A nanobody against a halobacterial DUF7344 protein

A glutamate on one of the target's helices marks the binding site, with more acidic residues on one side of it and a nonpolar, proline-containing loop on the other. The target is a DUF7344 domain-containing protein from Halobacteria, and the binder is a nanobody. Every verdict on binding, like every structure, comes from prediction rather than measurement.

Target sequence: MLIRGETLGSDVTHELSERDPSEFDADGDRLDELFDVLSHRHRRFVLDTLLTAALPVPVKELTTDLVEWEANRPVSGRSGDERDGIEISLVHNHLPKMADAGFVRYDAADRTVTLADRTDEVRPYLQAVVADGGDD

Starting nanobody: QVQLVESGGGLVQPGGSLRLSCAASGFTVGDSRMTWVRQAPGKGPEWIAVIYLSGYTARTDSTKGRFTISRDNAKNTLYLQMTSLKPEDTALYYCAKNGRGPRMGVIEYRGPGTQVTVSS

Predicted starting complex, target first:
């Protein structure tokens, strides 16, 4: 904290004039991307799987588990999602979105998914959800 | 009702091999996601290898090429073939039946484990 204390000088007006509005939210674009990835329960399901399972995970196994998880959800809020609809969204929407944002790595040749550079950033948020005992 | 019993552990010299077995009852091994896990003294549990319902297998990078998971559905038994053993592999090894869904990595049932000690 020594450098921070040294920057507080006696000139309050000077400090205020030096603030760049973008400094308030300097990591905002990364945070927006992280929370966008976390905003869908199927993407949270994938991340929880990758952080807790043996890697890599076959896309076919992810699809099967996701379909079964959706079928076992409490009725109040469940859509009647079919396996084909879930698989299409996973393969063509969720995994590409998560890969583009750096949260998963998809191997098209093996059809498997594993961790990527940013995956660990979600761990505190997913651990909080799991600690609350929710399966959703 | 579900029961898992591991065997085949023991004391082995570095560079040696062991084959661990896990006899299952109360469920069918071939219909479940099955995992080998180890826990060394003073460390948390570490998954070693998984076999999926389809027969696809995955394993941790730290043991890649040395440990192979397999199953015999007729005997309802899971195996871990261990080769080129190192002192770092010393741990309690146990098999597990994993859950499905967002708790895919969560152990639903496990056995008491079999001790593997690699020492000269």
């Amino acid at each position: 904290m020594l450098i921070r204390g040294e920057t507080l000088g006696s000139d309050v007006t000077h400090e205020l004039s030096e603030r760049d509005p973008s400094e308030f939210d300097a990591d905002g674009d990364r945070l927006d991307e992280l929370f966008d990835v976390l905003s869908h329960r199927h993407r949270r399901f994938v991340l929880d799987t990758l952080l807790t399972a043996a890697l890599p995970v076959p896309v076919k196994e992810l699809t099967t588990d996701l379909v079964e998880w959706e079928a076992n959800r409490p009725v109040s809020g469940r859509s009647g999602d079919e396996r084909d609809g879930i698989e299409i969204s996973l393969v063509h929407n969720h995994l590409p979105k998560m890969a583009d944002a750096g949260f998963v790595r998809y191997d098209a040749a093996d059809r498997t998914v594993t961790l990527a550079d940013r995956t660990d950033e979600v761990r505190p948020y997913l651990q909080a959800v799991v600690a609350d005992g929710g399966d959703d | 009702q579900v029961q898992l019993v591991e065997s085949g552990g023991g004391l082995v010299q570095p560079g040696g091999s062991l084959r661990l077995s896990c006899a299952a009852s109360g469920f069918t091994v071939g219909d479940s996601r099955m995992t080998w896990v180890r826990q060394a003294p003073g460390k948390g549990p570490e998954w070693i290898a998984v076999i999926y319902l389809s027969g696809y297998t995955a394993r941790t990078d730290s043991t890649k090429g040395r440990f192979t998971i397999s199953r015999d559905n007729a005997k309802n038994t899971l195996y871990l073939q261990m080769t080129s053993l190192k002192p770092e592999d010393t741990a309690l090894y146990y098999c597990a039946k994993n859950g499905r869904g967002p708790r895919m990595g969560v152990i639903e049932y496990r056995g008491p484990g079999t001790q593997v000690t690699v020492s000269s």

Residues are numbered sequentially along each chain, not by an antibody scheme, and all mutations are in the binder. At the start, Arg33 in CDR1 forms salt bridges with target Glu61, the helical glutamate, and Asp65, while Arg100 in CDR3 pairs with target Glu68. Framework Trp47 and CDR2 Val50 rest on target Ala54, and CDR2 Tyr52 and Tyr56 cover target Pro58. Pro102 and Met104 of CDR3 lie against the target's helices.

The first mutant, L53V in CDR2, ranks about the same as the starting design, which is retained. Leucine only grazes target Glu61. With the shorter, branched valine, the binder's backbone forms a hydrogen bond to that glutamate, but this brings no clear benefit.

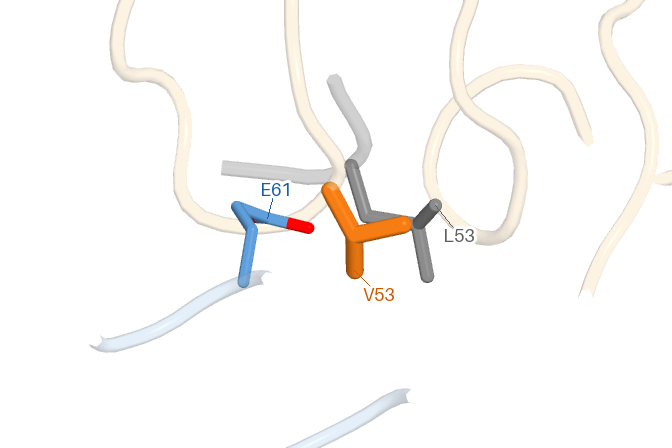
L53V beside target Glu61, with the old side chain in gray, the new one in orange and the target in blue. Only one of the repeated predictions is pictured each time, with dashes for its possible hydrogen bonds; some don't hold up in repeat predictions, and the text doesn't count them.

R103T, in CDR3, is a poorer predicted binder than the start. Binder Arg103 makes only marginal contact with target Asp48, yet the threonine mutant cannot be placed reliably on the target. The positive charge may help at a distance on this acidic surface.

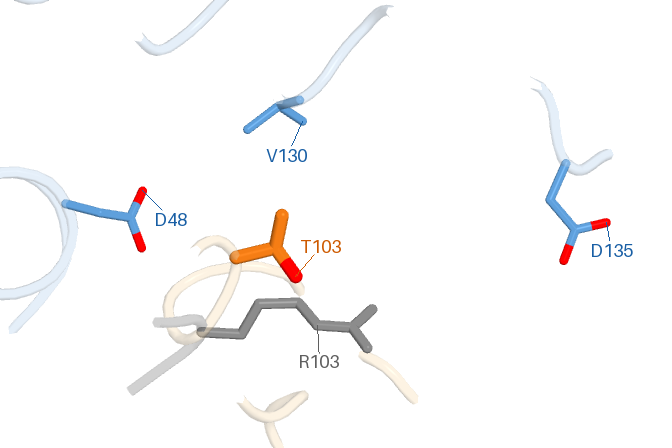
R103T with target Asp48, Val130 and Asp135.

Y52W, in CDR2, also ranks worse. The tyrosine fits against target Pro58 and Glu61, whereas tryptophan yields no dependable binding arrangement. Its larger ring system may not fit where the target's loop meets the helix.

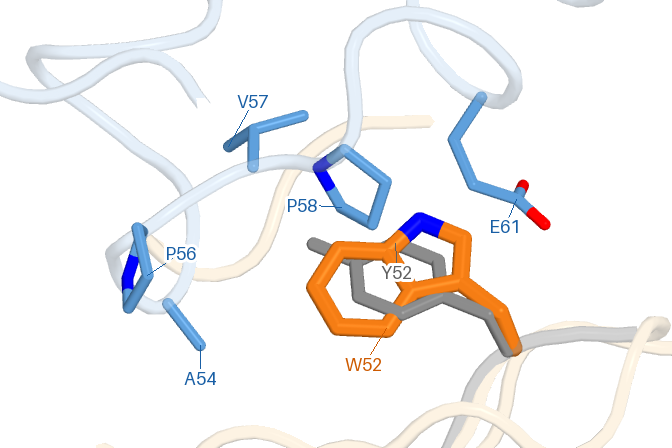
Y52W laid onto the earlier design's pose, with target Ala54, Pro56, Val57, Pro58 and Glu61.

L53M is predicted to bind far more tightly than the start and becomes the best design so far. In place of leucine's glancing contact, binder Met53 makes a backbone hydrogen bond to target Glu61. Binder Arg33 and Ser54 gain hydrogen bonds to the same residue, and binder Tyr56 now reaches target Pro56. Valine also gives the backbone bond at position 53, so that bond alone cannot explain the gain. Flexible, unbranched methionine may let the whole loop settle more closely.

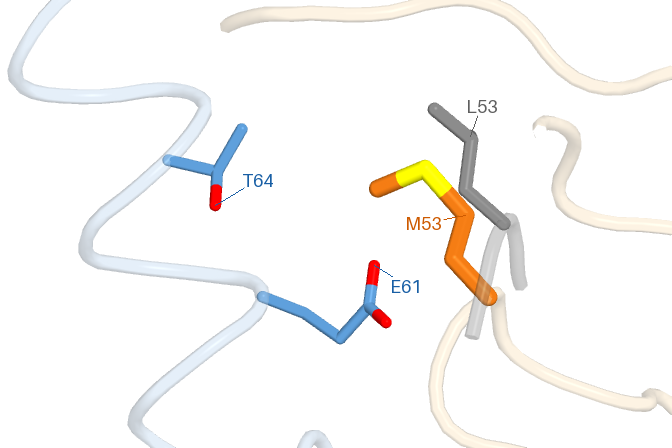
L53M with target Glu61 and Thr64.

Y52F/S54F, made in CDR2 of the Met53 design, is predicted to destabilize the complex. Before the change, binder Tyr52 hydrogen-bonds to the backbone of target Ala54, and the backbone of binder Ser54 to target Glu61. Afterward the nanobody sits differently, with both phenylalanines against target Phe45 and Asp48. The more hydrophobic loop may prefer another patch, although neither mutation can be blamed separately.

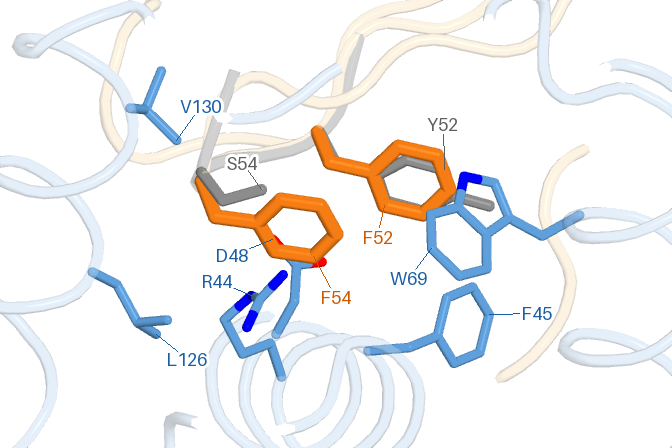
Y52F/S54F with the old binder laid onto the new pose, near target Phe45, Asp48, Trp69, Leu126 and Val130.

S54Y ranks far worse than the Met53 design. With serine, the binder's backbone bonds to target Glu61; with tyrosine, no well-defined complex emerges. A bulky aromatic ring probably hinders the approach of this part of CDR2 to the helix.

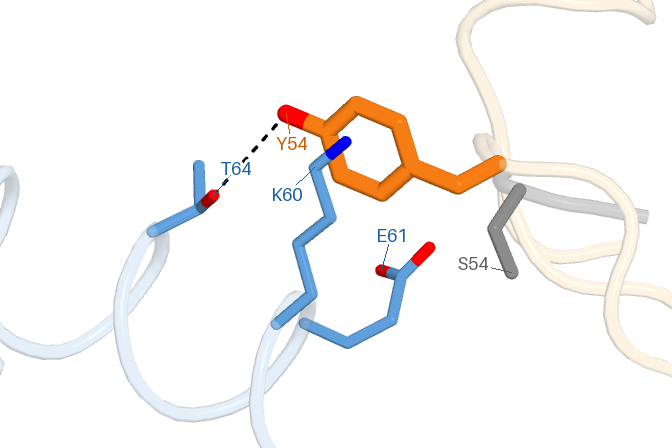
S54Y with target Lys60, Glu61 and Thr64.

S54E/A58T, both in CDR2, is a better predicted binder, and the pair is carried forward with Met53. Binder Ala58 scarcely reaches the target's loop, but threonine lies against target Ala54, Leu55 and Pro56 and hydrogen-bonds to that proline's backbone. Binder Glu54 keeps the backbone bond to target Glu61, though it brings two negative charges close together. Binder Pro102 gains a backbone bond to target Thr52 and leaves target Trp69. Fuller packing at position 58 is a plausible source of the gain, but the two mutations are not tested apart.

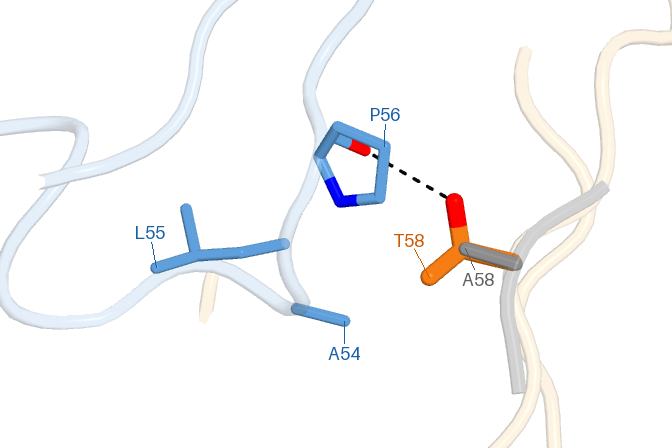
A58T with target Ala54, Leu55 and Pro56.

G105E, in CDR3, is predicted to be severely damaging to this new design. The glycine's backbone hydrogen bond to target Thr52 gives way to simple packing. CDR2 loosens too, losing contacts with target Val57 and Glu61. A side chain here may push the binder out of position, and its negative charge is unlikely to suit the acidic site.

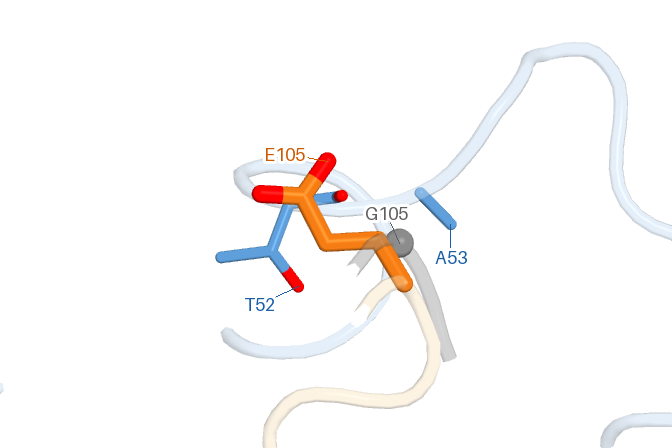
G105E with target Thr52 and Ala53.

Y52N/M104R, spanning CDR2 and CDR3, is a far poorer predicted binder. In the best design so far, binder Tyr52 and Met104 both press against target Val57 and Glu61, and the methionine also meets target Thr49 and Ala53. The mutant has no reliable placement. Losing the ring, forcing a charge into a partly nonpolar space, or both could be responsible.

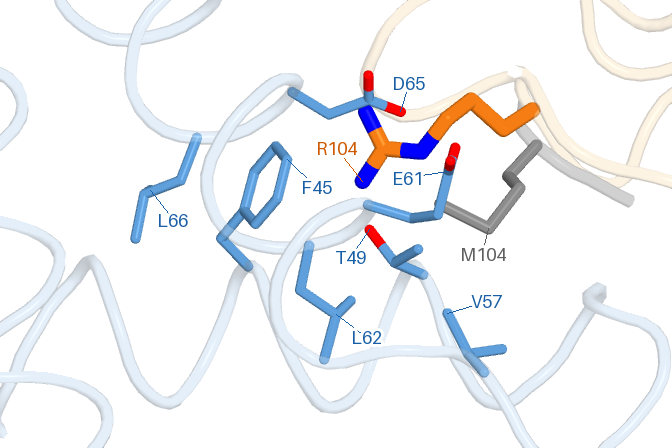
M104R laid onto the earlier design's pose, with target Phe45, Thr49, Val57, Glu61 and Asp65.

With R100D in CDR3, the nanobody is predicted to bind much more weakly. Binder Arg100 forms salt bridges with target Asp65 and Glu68, and the aspartate mutant finds no convincing position. Reversing the charge probably turns attraction to the helix into repulsion.

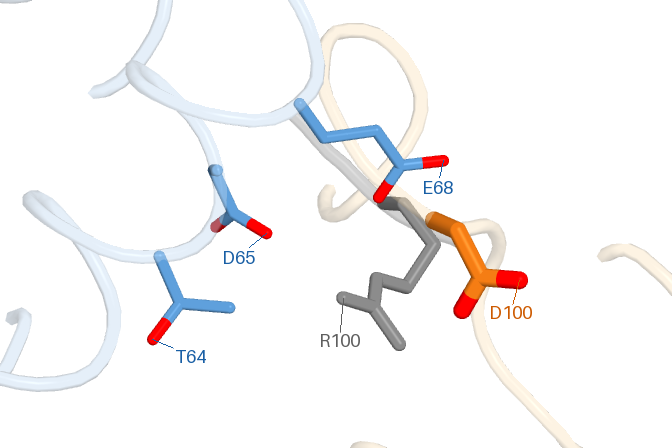
R100D with target Thr64, Asp65 and Glu68.

G105A ranks worse than the best design so far. Like glutamate, alanine touches target Thr52 without making glycine's backbone bond. Although some packing is gained elsewhere, binder Tyr52 leaves target Val57, binder Glu54 loses its bond to target Glu61, and binder Arg100 no longer pairs with target Asp65. Even a methyl group carries a cost, suggesting that the position needs glycine's small size or backbone freedom.

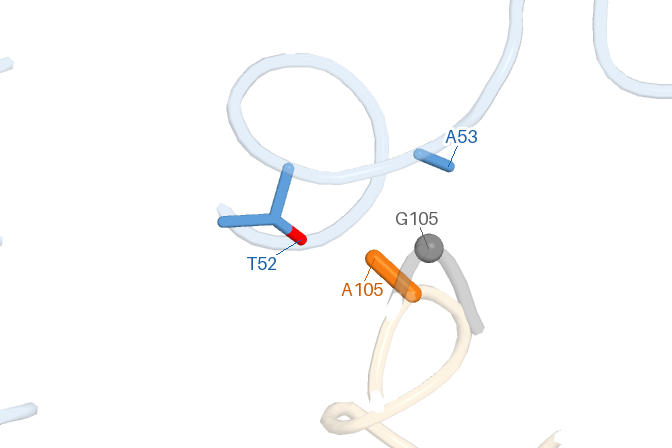
G105A with target Thr52 and Ala53.

Y56V/G101H, in CDR2 and CDR3, is predicted to destabilize the complex greatly. Binder Tyr56 spans target Pro56, Pro58 and Thr112, of which valine reaches only Pro58. Binder Gly101 makes backbone hydrogen bonds to target Thr49 and Asp65, while histidine instead leans on target Phe45. CDR2 also loses contacts with target Val57 and Glu61. Either mutation could account for the decline.

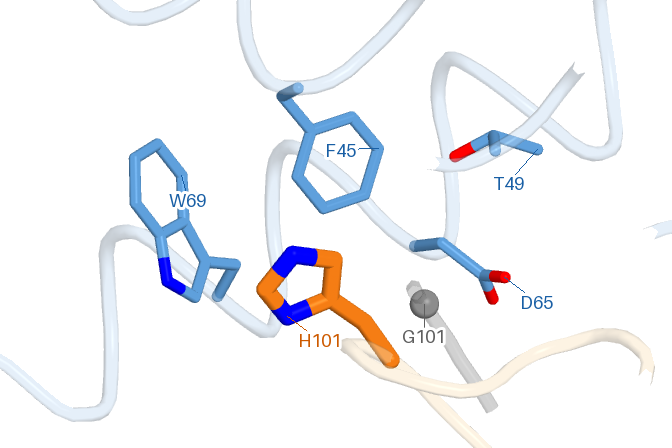
G101H with target Phe45, Thr49, Asp65 and Trp69.

R33K/T58D, in CDR1 and CDR2, ranks far worse. Lysine retains arginine's salt bridges with target Glu61 and Asp65, but the nanobody adopts a different orientation. Binder Asp58 pairs with target Lys60 instead of covering the nonpolar loop as threonine does. A carboxylate may be unwelcome against that loop, though its effect cannot be separated from that of the lysine.

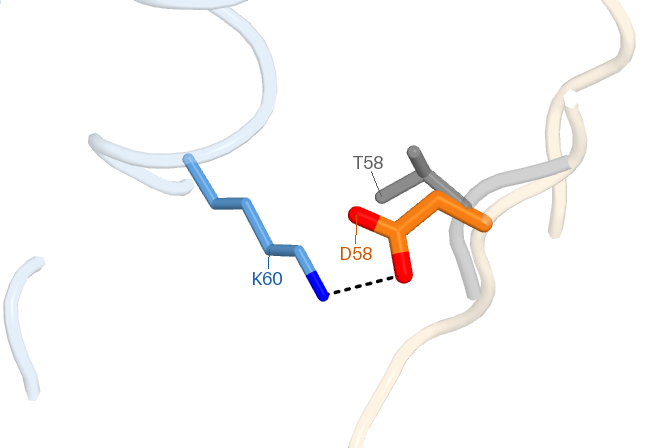
T58D with the old binder laid onto the new pose, beside target Lys60.

E54D, in CDR2, is predicted to be highly damaging. Binder Glu54 bonds through its backbone to target Glu61 despite their like charges, whereas the aspartate mutant gives no trustworthy complex. The contacts do not explain so large an effect. One possibility is that the shorter side chain cannot hold its charge clear of the target's glutamate.

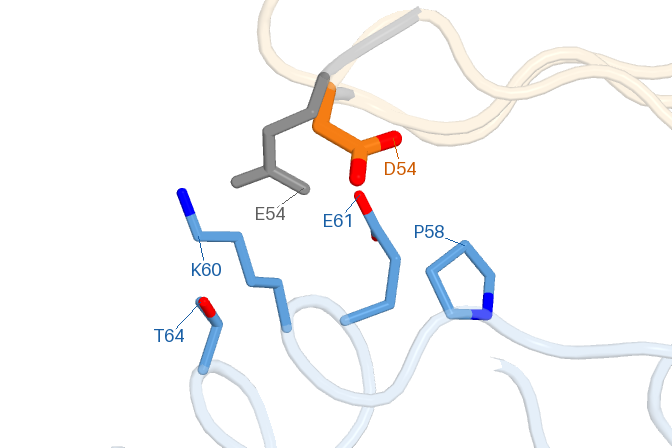
E54D laid onto the earlier design's pose, with target Pro58, Lys60, Glu61 and Thr64.

T58V, in CDR2, is predicted to stabilize the complex and is kept. Valine has nearly the shape of threonine, with a methyl in place of the hydroxyl. It gives up the hydrogen bond to the backbone of target Pro56 but still covers target Ala54, Leu55 and Pro56, and binder Met104 gains contact with target Asp65. A nonpolar match to this loop appears to be worth more than the hydrogen bond.

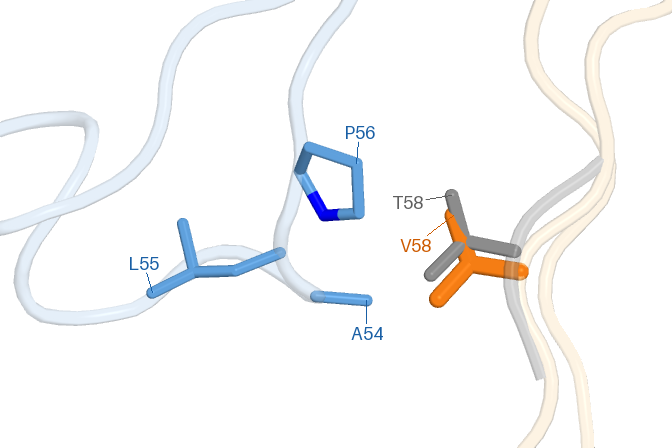
T58V with target Ala54, Leu55 and Pro56.

The best design overall is L53M/S54E/A58V relative to the starting nanobody. It ranks far better than the start, and its interface is predicted with confidence.

Final nanobody: QVQLVESGGGLVQPGGSLRLSCAASGFTVGDSRMTWVRQAPGKGPEWIAVIYMEGYTVRTDSTKGRFTISRDNAKNTLYLQMTSLKPEDTALYYCAKNGRGPRMGVIEYRGPGTQVTVSS

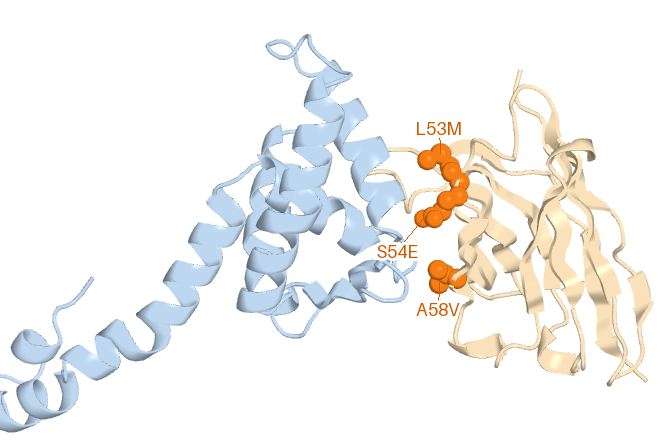
The final complex, with the target in pale blue, the binder in pale orange and the side chains that differ from the start as orange spheres.

The predictions favor a binder that meets the target's acidic helix with positive charge and its loop with nonpolar side chains. On the helix, binder Arg33 pairs with target Glu61 and Asp65, and binder Arg100 with target Glu68. The target loop from Ala54 to Pro58 is covered by binder Trp47, Val50, Tyr52 and Tyr56, with a compact hydrophobic residue, best of all valine among those tried, at binder position 58. Around target Glu61, the favored CDR2 has flexible methionine at 53 and glutamate or serine at 54, both positions bonding through the backbone. In CDR3, the favored designs keep Pro102 and Met104 for packing, arginine at 103, and glycine at 105 and probably at 101.

The predictions argue against an acidic residue at binder position 100, added bulk at 105, tryptophan at 52, and tyrosine or aspartate at 54. Double mutants cast less certain doubt on other replacements of binder Tyr52, a smaller residue at 56, and charge at 58 or 104. A new hydrogen bond or salt bridge is not sufficient by itself: the favored changes are those that leave CDR2 and CDR3 seated on the target together.